User: The target is a BlaI/MecI/CopY family transcriptional regulator from a Planctomycetota bacterium: MLPVTDLQLDVLRVLWARGEAAVAEVCQDLSQQRQLAPTTVATLLSRLAKRGLVTHRSEGRRHLYRALLSETALREQVLDTVTEEVFDGDVAALVCQLLDARGVAPGDLDRVRQLIDGMDPEDGDDR
The starting binder is a nanobody, numbered sequentially: QVQLVETGGGLVQPGGSLKLSCAASGSFSSFLRIGWYRQAPGKQRELVATMFSREATISEDSVKGRFTISRDNAKNTVYLQMNSLKPEDTAVYYCNALGFYDYDLQYWGQGTQVTVSS

The predicted pose of the binder on its target:
């Protein structure tokens, strides 16, 4: 389970793509897949701000929101949580499970091979 | 029950530095984010800096370039290095964490006073 709802994630994706956005711009970008009133988008942004996941600044009479949670950080935290809770902290087991997964496309496997070839054999970076 | 314990507050002259520490009783994998809020007299509590995984984010523009947030995973401790302190940085600083699975559950420390005064 992700730490945000599908709707919250869609809002974050707009902010990640634009860098900053007002309520109207979030509404515009979501209009093709979701029929949301501006007041609903404002409420979603307010809830994300209360969680410390977005912030805003004033520009004239409107607020410009930006994400504090980046897409990279969300991915890393989800992986950290799964690694700790499902794989008992065993990163190698997680990686082996992913490489054995039926969803790994041929091009993705080549990318993984290239990454492994470029890595330090010891995991000396710190966590 | 997660506990957050702050240390490192105190009285410092303008231009000085302090390093705040927040020791967490649980693993960082339990949190979506952990960081620092502050509350100045007569003002609302504001988010200053937070860690999402290994990414440091400074959310308050007035401290950008002066404050640095970092963490030590082995000690389950988050640090706020505060440099070039100004009187307007005077506040109670609170460690705060947001739970990963229960996104409405926030944890708060007791707070530590930082006073910047001649």
């Amino acid at each position: 389970m992700l730490p945000v709802t599908d709707l919250q994630l869609d809002v974050l994706r707009v902010l990640w793509a634009r860098g900053e956005a007002a309520v109207a711009e979030v509404c515009q970008d979501l209009s093709q897949q979701r029929q949301l009133a501006p007041t609903t988008v404002a409420t979603l942004l307010s809830r994300l701000a209360k969680r410390g996941l977005v912030t805003h600044r004033s520009e004239g009479r409107r607020h410009l929101y930006r994400a504090l949670l980046s897409e990279t950080a969300l991915r890393e935290q989800v992986l950290d949580t799964v690694t700790e809770e499902v794989f008992d902290g065993d990163v190698a087991a997680l990686v082996c499970q992913l490489l054995d997964a039926r969803g790994v496309a041929p091009g993705d496997l080549d990318r993984v091979r290239q990454l492994i070839d470029g890595m330090d054999p010891e995991d000396g970076d710190d966590r | 029950q997660v506990q957050l314990v702050e240390t490192g507050g105190g009285l410092v002259q303008p231009g000085g530095s302090l390093k705040l520490s927040c020791a967490a009783s649980g693993s960082f994998s339990s949190f979506l984010r952990i960081g620092w809020y502050r509350q100045a007299p007569g003002k609302q509590r504001e988010l200053v800096a937070t860690m999402f995984s290994r990414e440091a984010t400074i959310s308050e523009d007035s401290v950008k370039g002066r404050f640095t947030i970092s963490r030590d995973n082995a000690k389950n401790t988050v640090y706020l290095q505060m440099n070039s302190l100004k009187p307007e940085d005077t506040a109670v600083y609170y460690c705060n964490a947001l739970g990963f699975y229960d996104y409405d559950l926030q944890y708060w420390g007791q707070g530590t006073q930082v006073t910047v005064s001649s």
Where does it sit?

Reply: Across target helices bearing R51, E76 and Q77, and loops bearing P3 and L68. All structures and outcomes here are computed predictions, untested by experiment.

User: Is the candidate with L32F in CDR1 and F52I, S53R and S59P in CDR2 worse at binding than the start?

Reply: Binder L32 touches target P3 and L53, F52 touches L53, L68 and L69, S53 meets E76 and Q77, and S59 meets L68. The candidate is predicted to be better and becomes the reference. R53 forms salt bridges with target E76 and D80, and F32 reaches L69 and Q77, but no single mutation can take the credit.

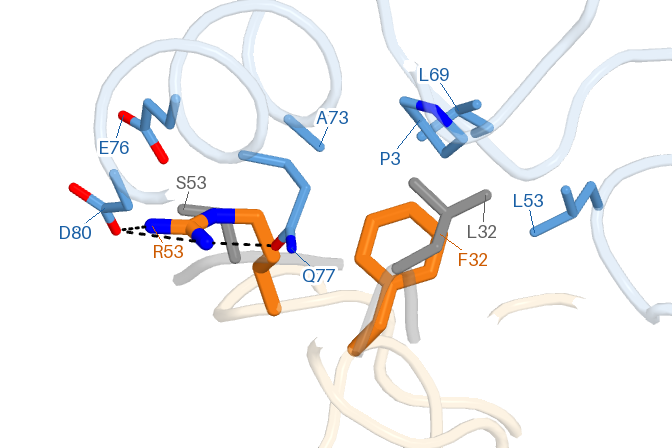
S53R and L32F near target P3, E76 and D80, with old side chains gray, new ones orange and target residues blue. These views use one predicted model apiece and draw its polar contacts as dashes; only those that persist from model to model count as bonds in the text.

User: Characterise the effect of I52R, E55Y, F100Y and Y103W.

Reply: Binder I52 rests on target L68 and L69, and E55 hydrogen-bonds to S70. In CDR3, F100 and Y103 meet target Q77, with Y103 also covering L2 and P3. Predicted binding suffers greatly. No reliable pose emerges to explain why.

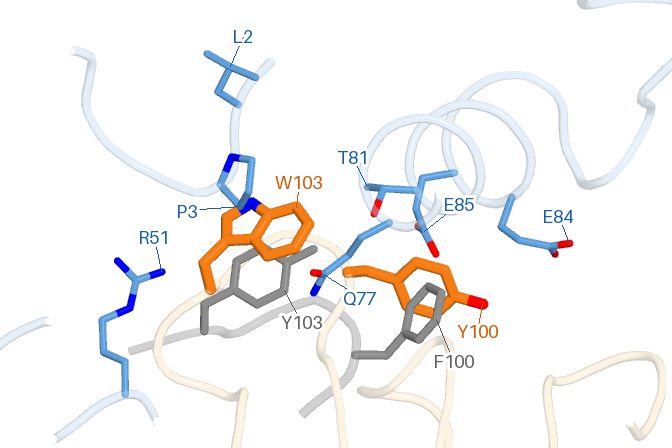
Y103W and F100Y with target P3, Q77 and T81.

User: Are F28L, F32L, I52F and T57R an upgrade?

Reply: Binder F28 has no steady partner, F32 touches target P3, L69 and Q77, and I52 and T57 share L68. This is a predicted sideways move. L32 and F52 reach target L53 and R57 bonds to the L68 backbone, perhaps offsetting lost contacts.

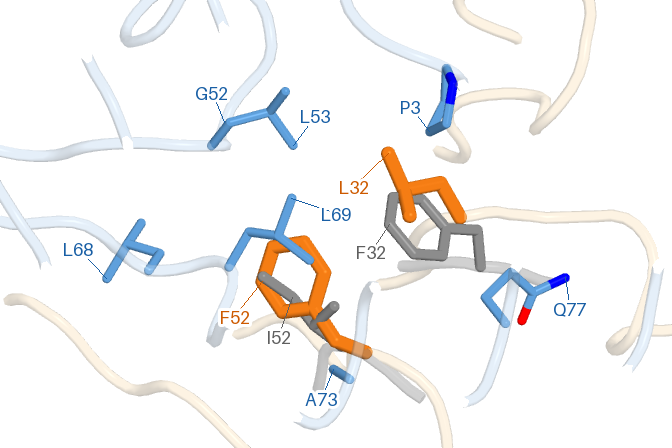
I52F and F32L near target P3, L53 and L69.

User: Binder P59 rests on target L68. Is P59E worse than the reference?

Reply: Yes, it is predicted to be worse, although E59 keeps that contact and adds a salt bridge to target R66. Proline's rigidity may matter more than an added charge pair.

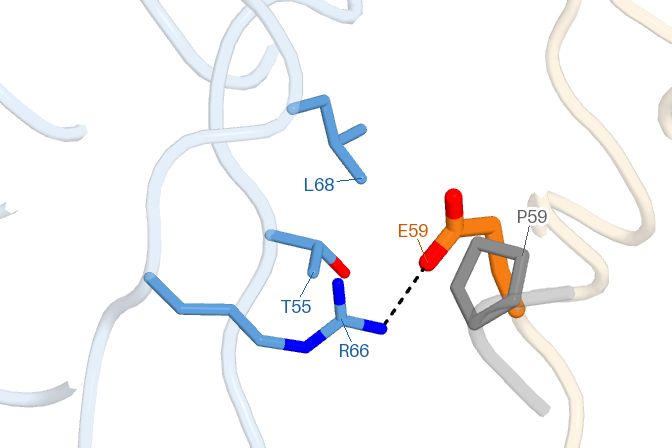
P59E beside target T55, R66 and L68.

User: What is the effect of F32L, R53G, P59S and Y103E?

Reply: Binder F32 and Y103 share target P3 and Q77, R53 pairs with E76 and D80, and P59 touches L68. The prediction is unfavourable. E103 gains salt bridges to target R47 and R51, but G53 and S59 only graze the surface, and reduced packing on L68 may outweigh the gain.

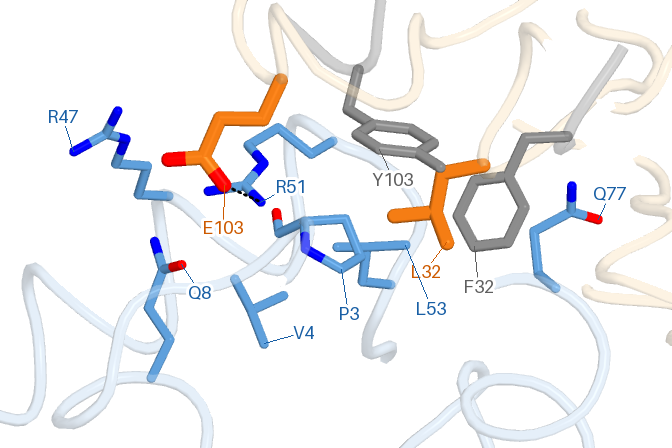
Y103E and F32L near target P3, R47 and R51.

User: Binder R33 lies against target R51 and G52, bonding to the R51 backbone, while P59 meets L68. Is R33K with P59N an upgrade?

Reply: No, a predicted downgrade. K33 loses the hydrogen bond and N59 has no lasting contact. Either loss could be responsible.

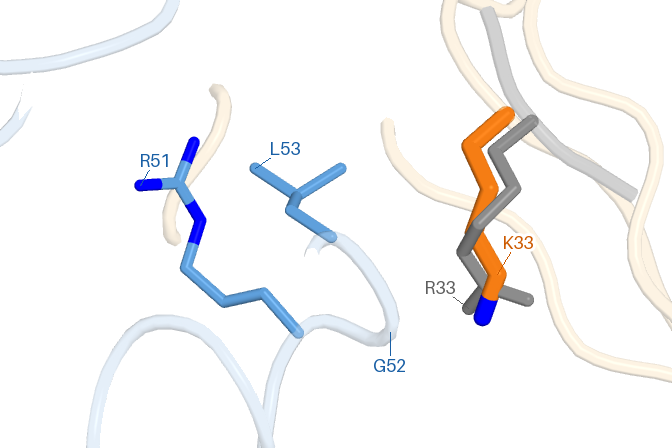
R33K beside target R51, G52 and L53.

User: Binder T57 touches target L68. Is T57Q worse?

Reply: No, predicted binding is comparable, so the reference stays. Q57 adds hydrogen bonds to target R66 and the L68 backbone, which may merely replace bonds to water.

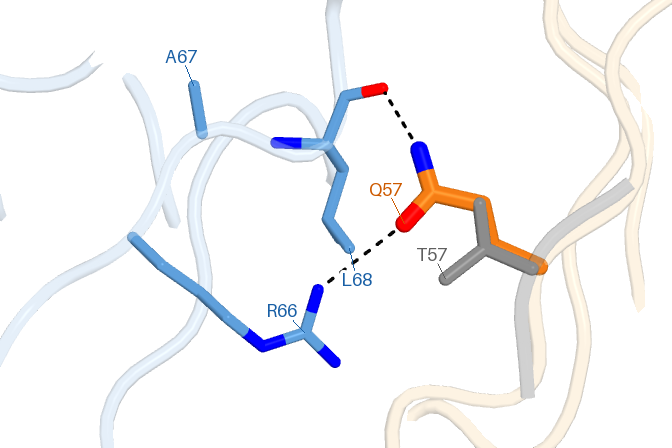
T57Q beside target R66, A67 and L68.

User: Characterise F32W with Y103R, where both old rings touch target P3 and Q77.

Reply: Strongly unfavourable in the prediction. W32 keeps its neighbours and adds target L53, while R103 bonds to the L2 and V4 backbones but leaves Q77. Losing tyrosine's ring may hurt, though the contacts hardly explain so large a drop.

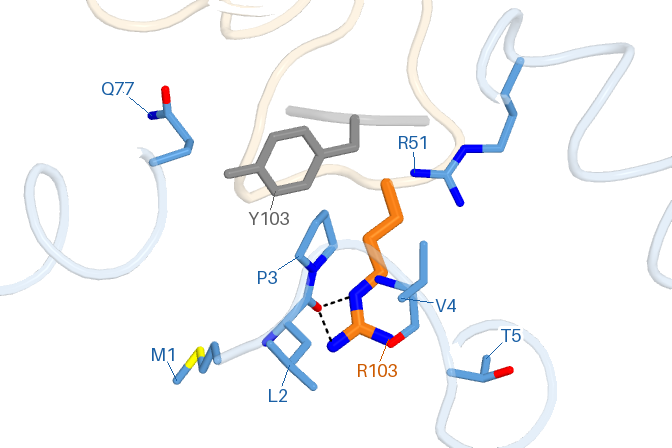
Y103R near target L2, P3 and V4.

User: Are F32L, P59K, Y101W and Y103I an upgrade?

Reply: Binder F32 and Y103 cover target P3, P59 touches L68, and Y101 lies against T81 and E85. This is a large predicted downgrade. The binder cannot be placed with confidence, so the cause stays open.

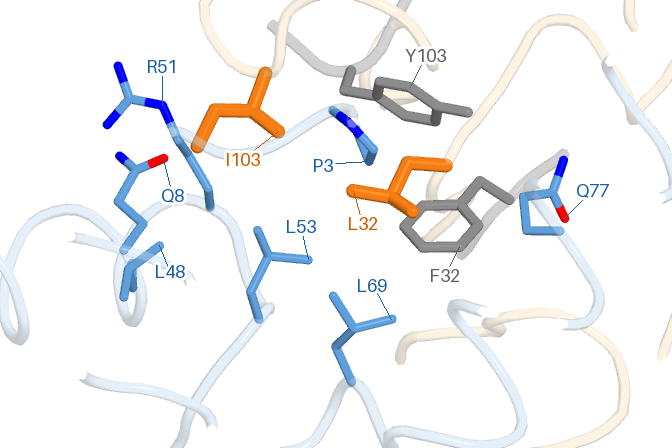
Y103I and F32L with target P3, L53 and Q77.

User: Binder T57 meets target L68, and Y103 meets L2, P3 and Q77. Is T57Q with Y103P worse?

Reply: Yes, it is modelled as worse. Q57 bonds to target R66, while P103 offers only a backbone bond to R51. Since T57Q alone is neutral, replacing the tyrosine is the likely cost.

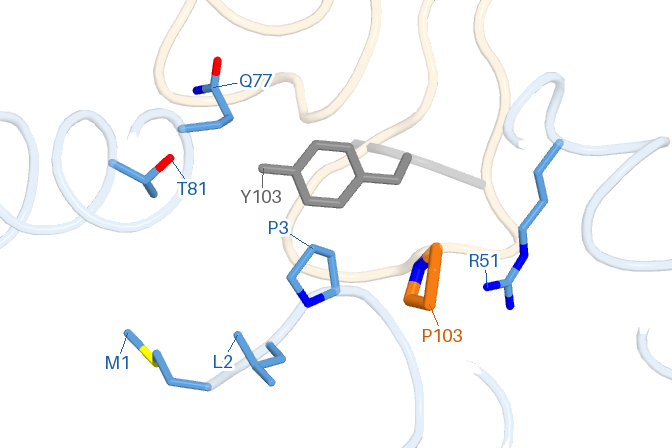
Y103P near target L2, P3, R51 and Q77.

User: Binder F32 touches target P3, L69 and Q77, and L98 in CDR3 touches R51. How do F32H and L98D affect binding?

Reply: Predicted binding suffers badly. H32 hydrogen-bonds to target Q77 but leaves P3 and L69, and D98 forms a salt bridge with R51. These polar contacts probably fail to repay the lost hydrophobic packing.

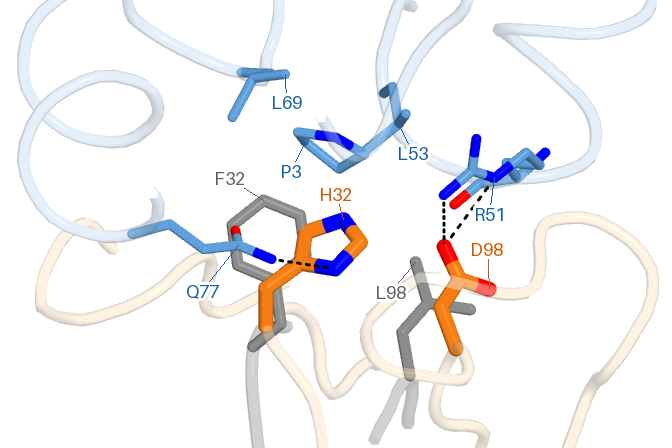
F32H and L98D near target P3, R51 and Q77.

User: Is F32L with R53S an upgrade?

Reply: Binder F32 occupies that same patch, and R53 pairs with target E76 and D80. The prediction is a sideways move. L32 packs against target P3, L53 and Q77, and S53 hydrogen-bonds to E76, suggesting that the ring and salt bridges are replaceable.

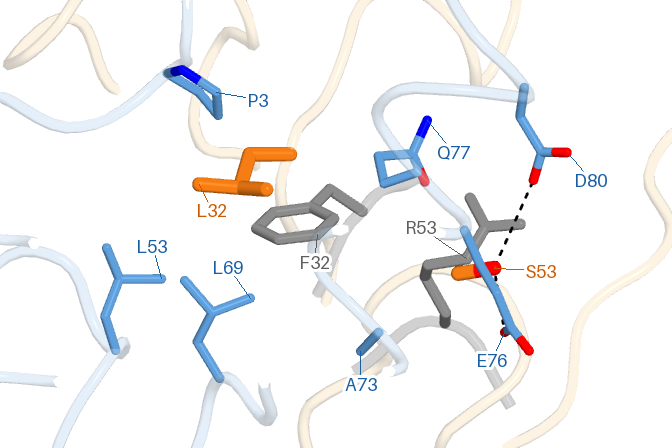
R53S and F32L near target P3, E76 and D80.

User: Binder I52 covers target L68 and L69, while I58 only brushes R66. Is I52N with I58T worse?

Reply: Yes, far worse in the prediction, with no dependable pose. Making both positions polar may remove packing or unsettle CDR2.

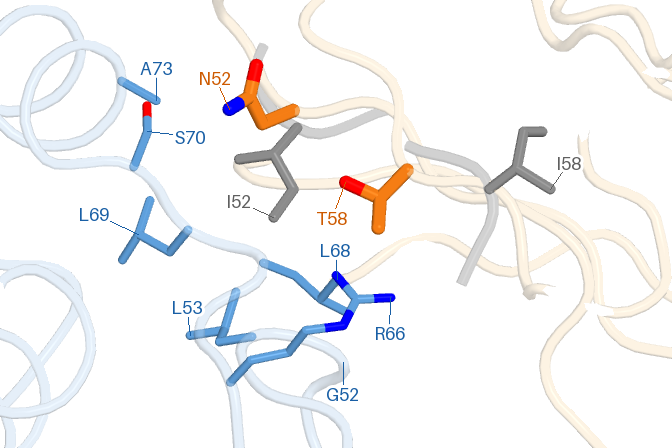
I52N and I58T laid onto the reference pose, near target R66, L68 and L69.

User: Binder T50 in CDR2 scarcely reaches target L68. Characterise T50W.

Reply: Predicted binding falls sharply, and the pose is uncertain. There may be no room for tryptophan's bulk.

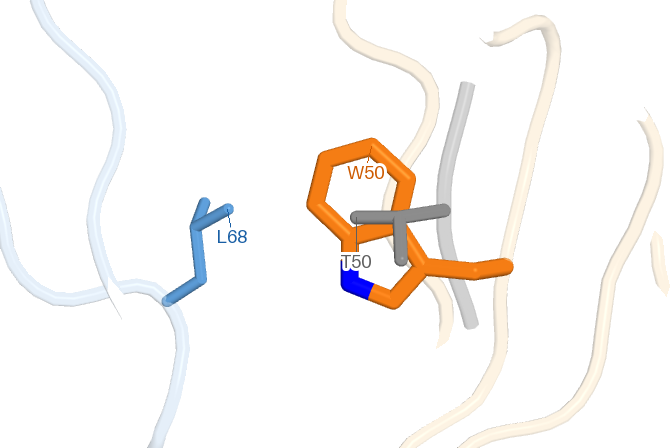
T50W with target L68.

User: Binder F100 leans on target Q77 and bonds to it through its own backbone. Is F100N an upgrade?

Reply: Yes, a predicted upgrade, and it becomes the reference. The N100 side chain hydrogen-bonds to target Q77, and binder D104 gains a salt bridge with R51, although Y101 leaves T81 and E85. A small amide may suit this polar neighbour better than a ring does.

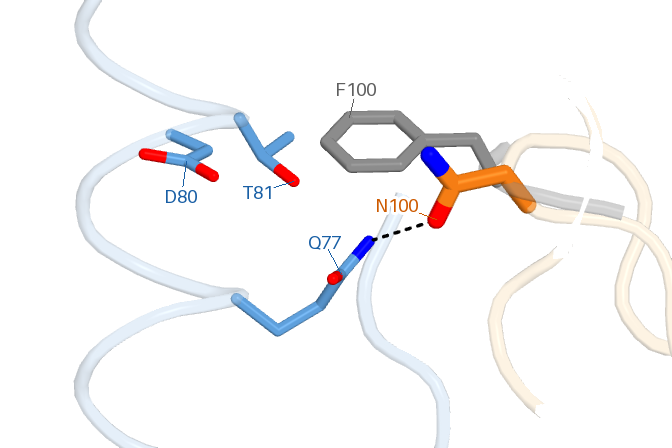
F100N beside target Q77, D80 and T81.

User: Binder T57 still touches target L68. Is T57Q worse on this reference?

Reply: No, the two are predicted to be comparable, so T57 stays. Q57 bonds to the target L68 backbone, again apparently without net benefit.

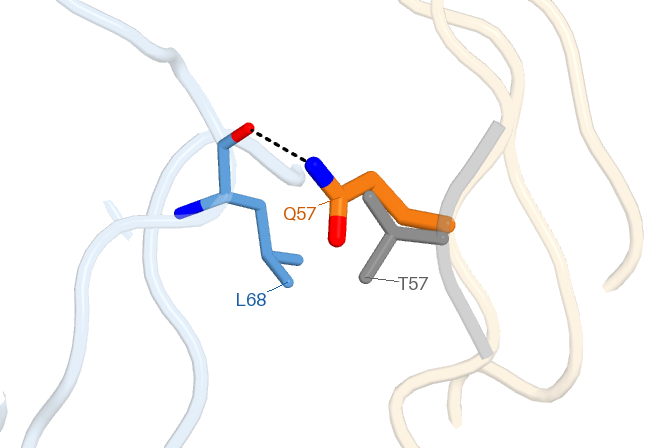
T57Q beside target L68.

User: Neither binder F28 in CDR1 nor G99 in CDR3 contacts the target steadily. What do F28L and G99D do?

Reply: Predicted binding improves, and both mutations are kept. Neither new residue makes a steady contact, but binder N100 gains a backbone bond to target Q77, while L98 leaves R51. Loop shape may be involved, though the contacts do not settle it.

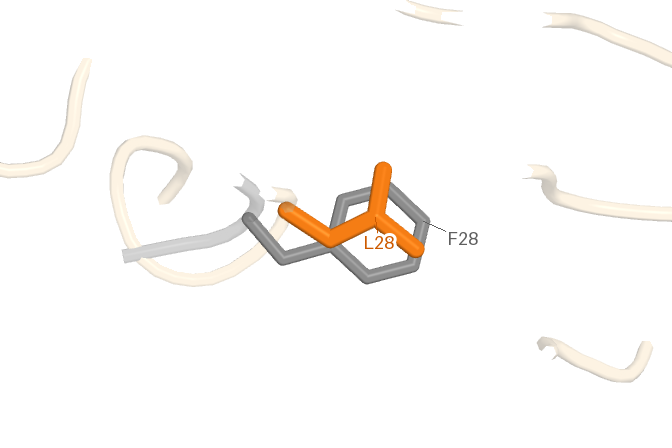
F28L, with no target residue close enough to draw.

User: Which candidate is best overall?

Reply: The one carrying F28L, L32F, F52I, S53R, S59P, G99D and F100N. It has a confidently modelled interface and is predicted to bind far better than the start: QVQLVETGGGLVQPGGSLKLSCAASGSLSSFFRIGWYRQAPGKQRELVATMIRREATIPEDSVKGRFTISRDNAKNTVYLQMNSLKPEDTAVYYCNALDNYDYDLQYWGQGTQVTVSS

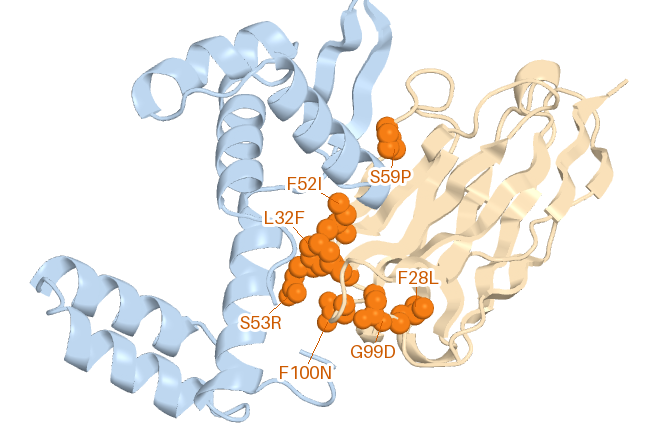
The final complex, with the target pale blue, the binder pale orange and side chains that differ from the start as orange spheres.

User: What does this target want from a binder?

Reply: The predictions favour hydrophobic cover over target P3, L68 and L69: phenylalanine or leucine at binder position 32, isoleucine or phenylalanine at 52, proline at 59 and tyrosine at 103. Around that, they favour binder N100 bonding to target Q77, and probably R33 bonding to the R51 backbone. Binder R53 complements target E76 and D80, though serine serves alongside L32. Position 57 tolerates longer polar side chains, and L28 with D99 helps, apparently indirectly.

They disfavour bulk at binder position 50, and candidates that make 32, 52 or 98 polar or replace P59 or Y103, though most of that evidence comes from combined mutations. Avoid giving up close packing just to add a salt bridge.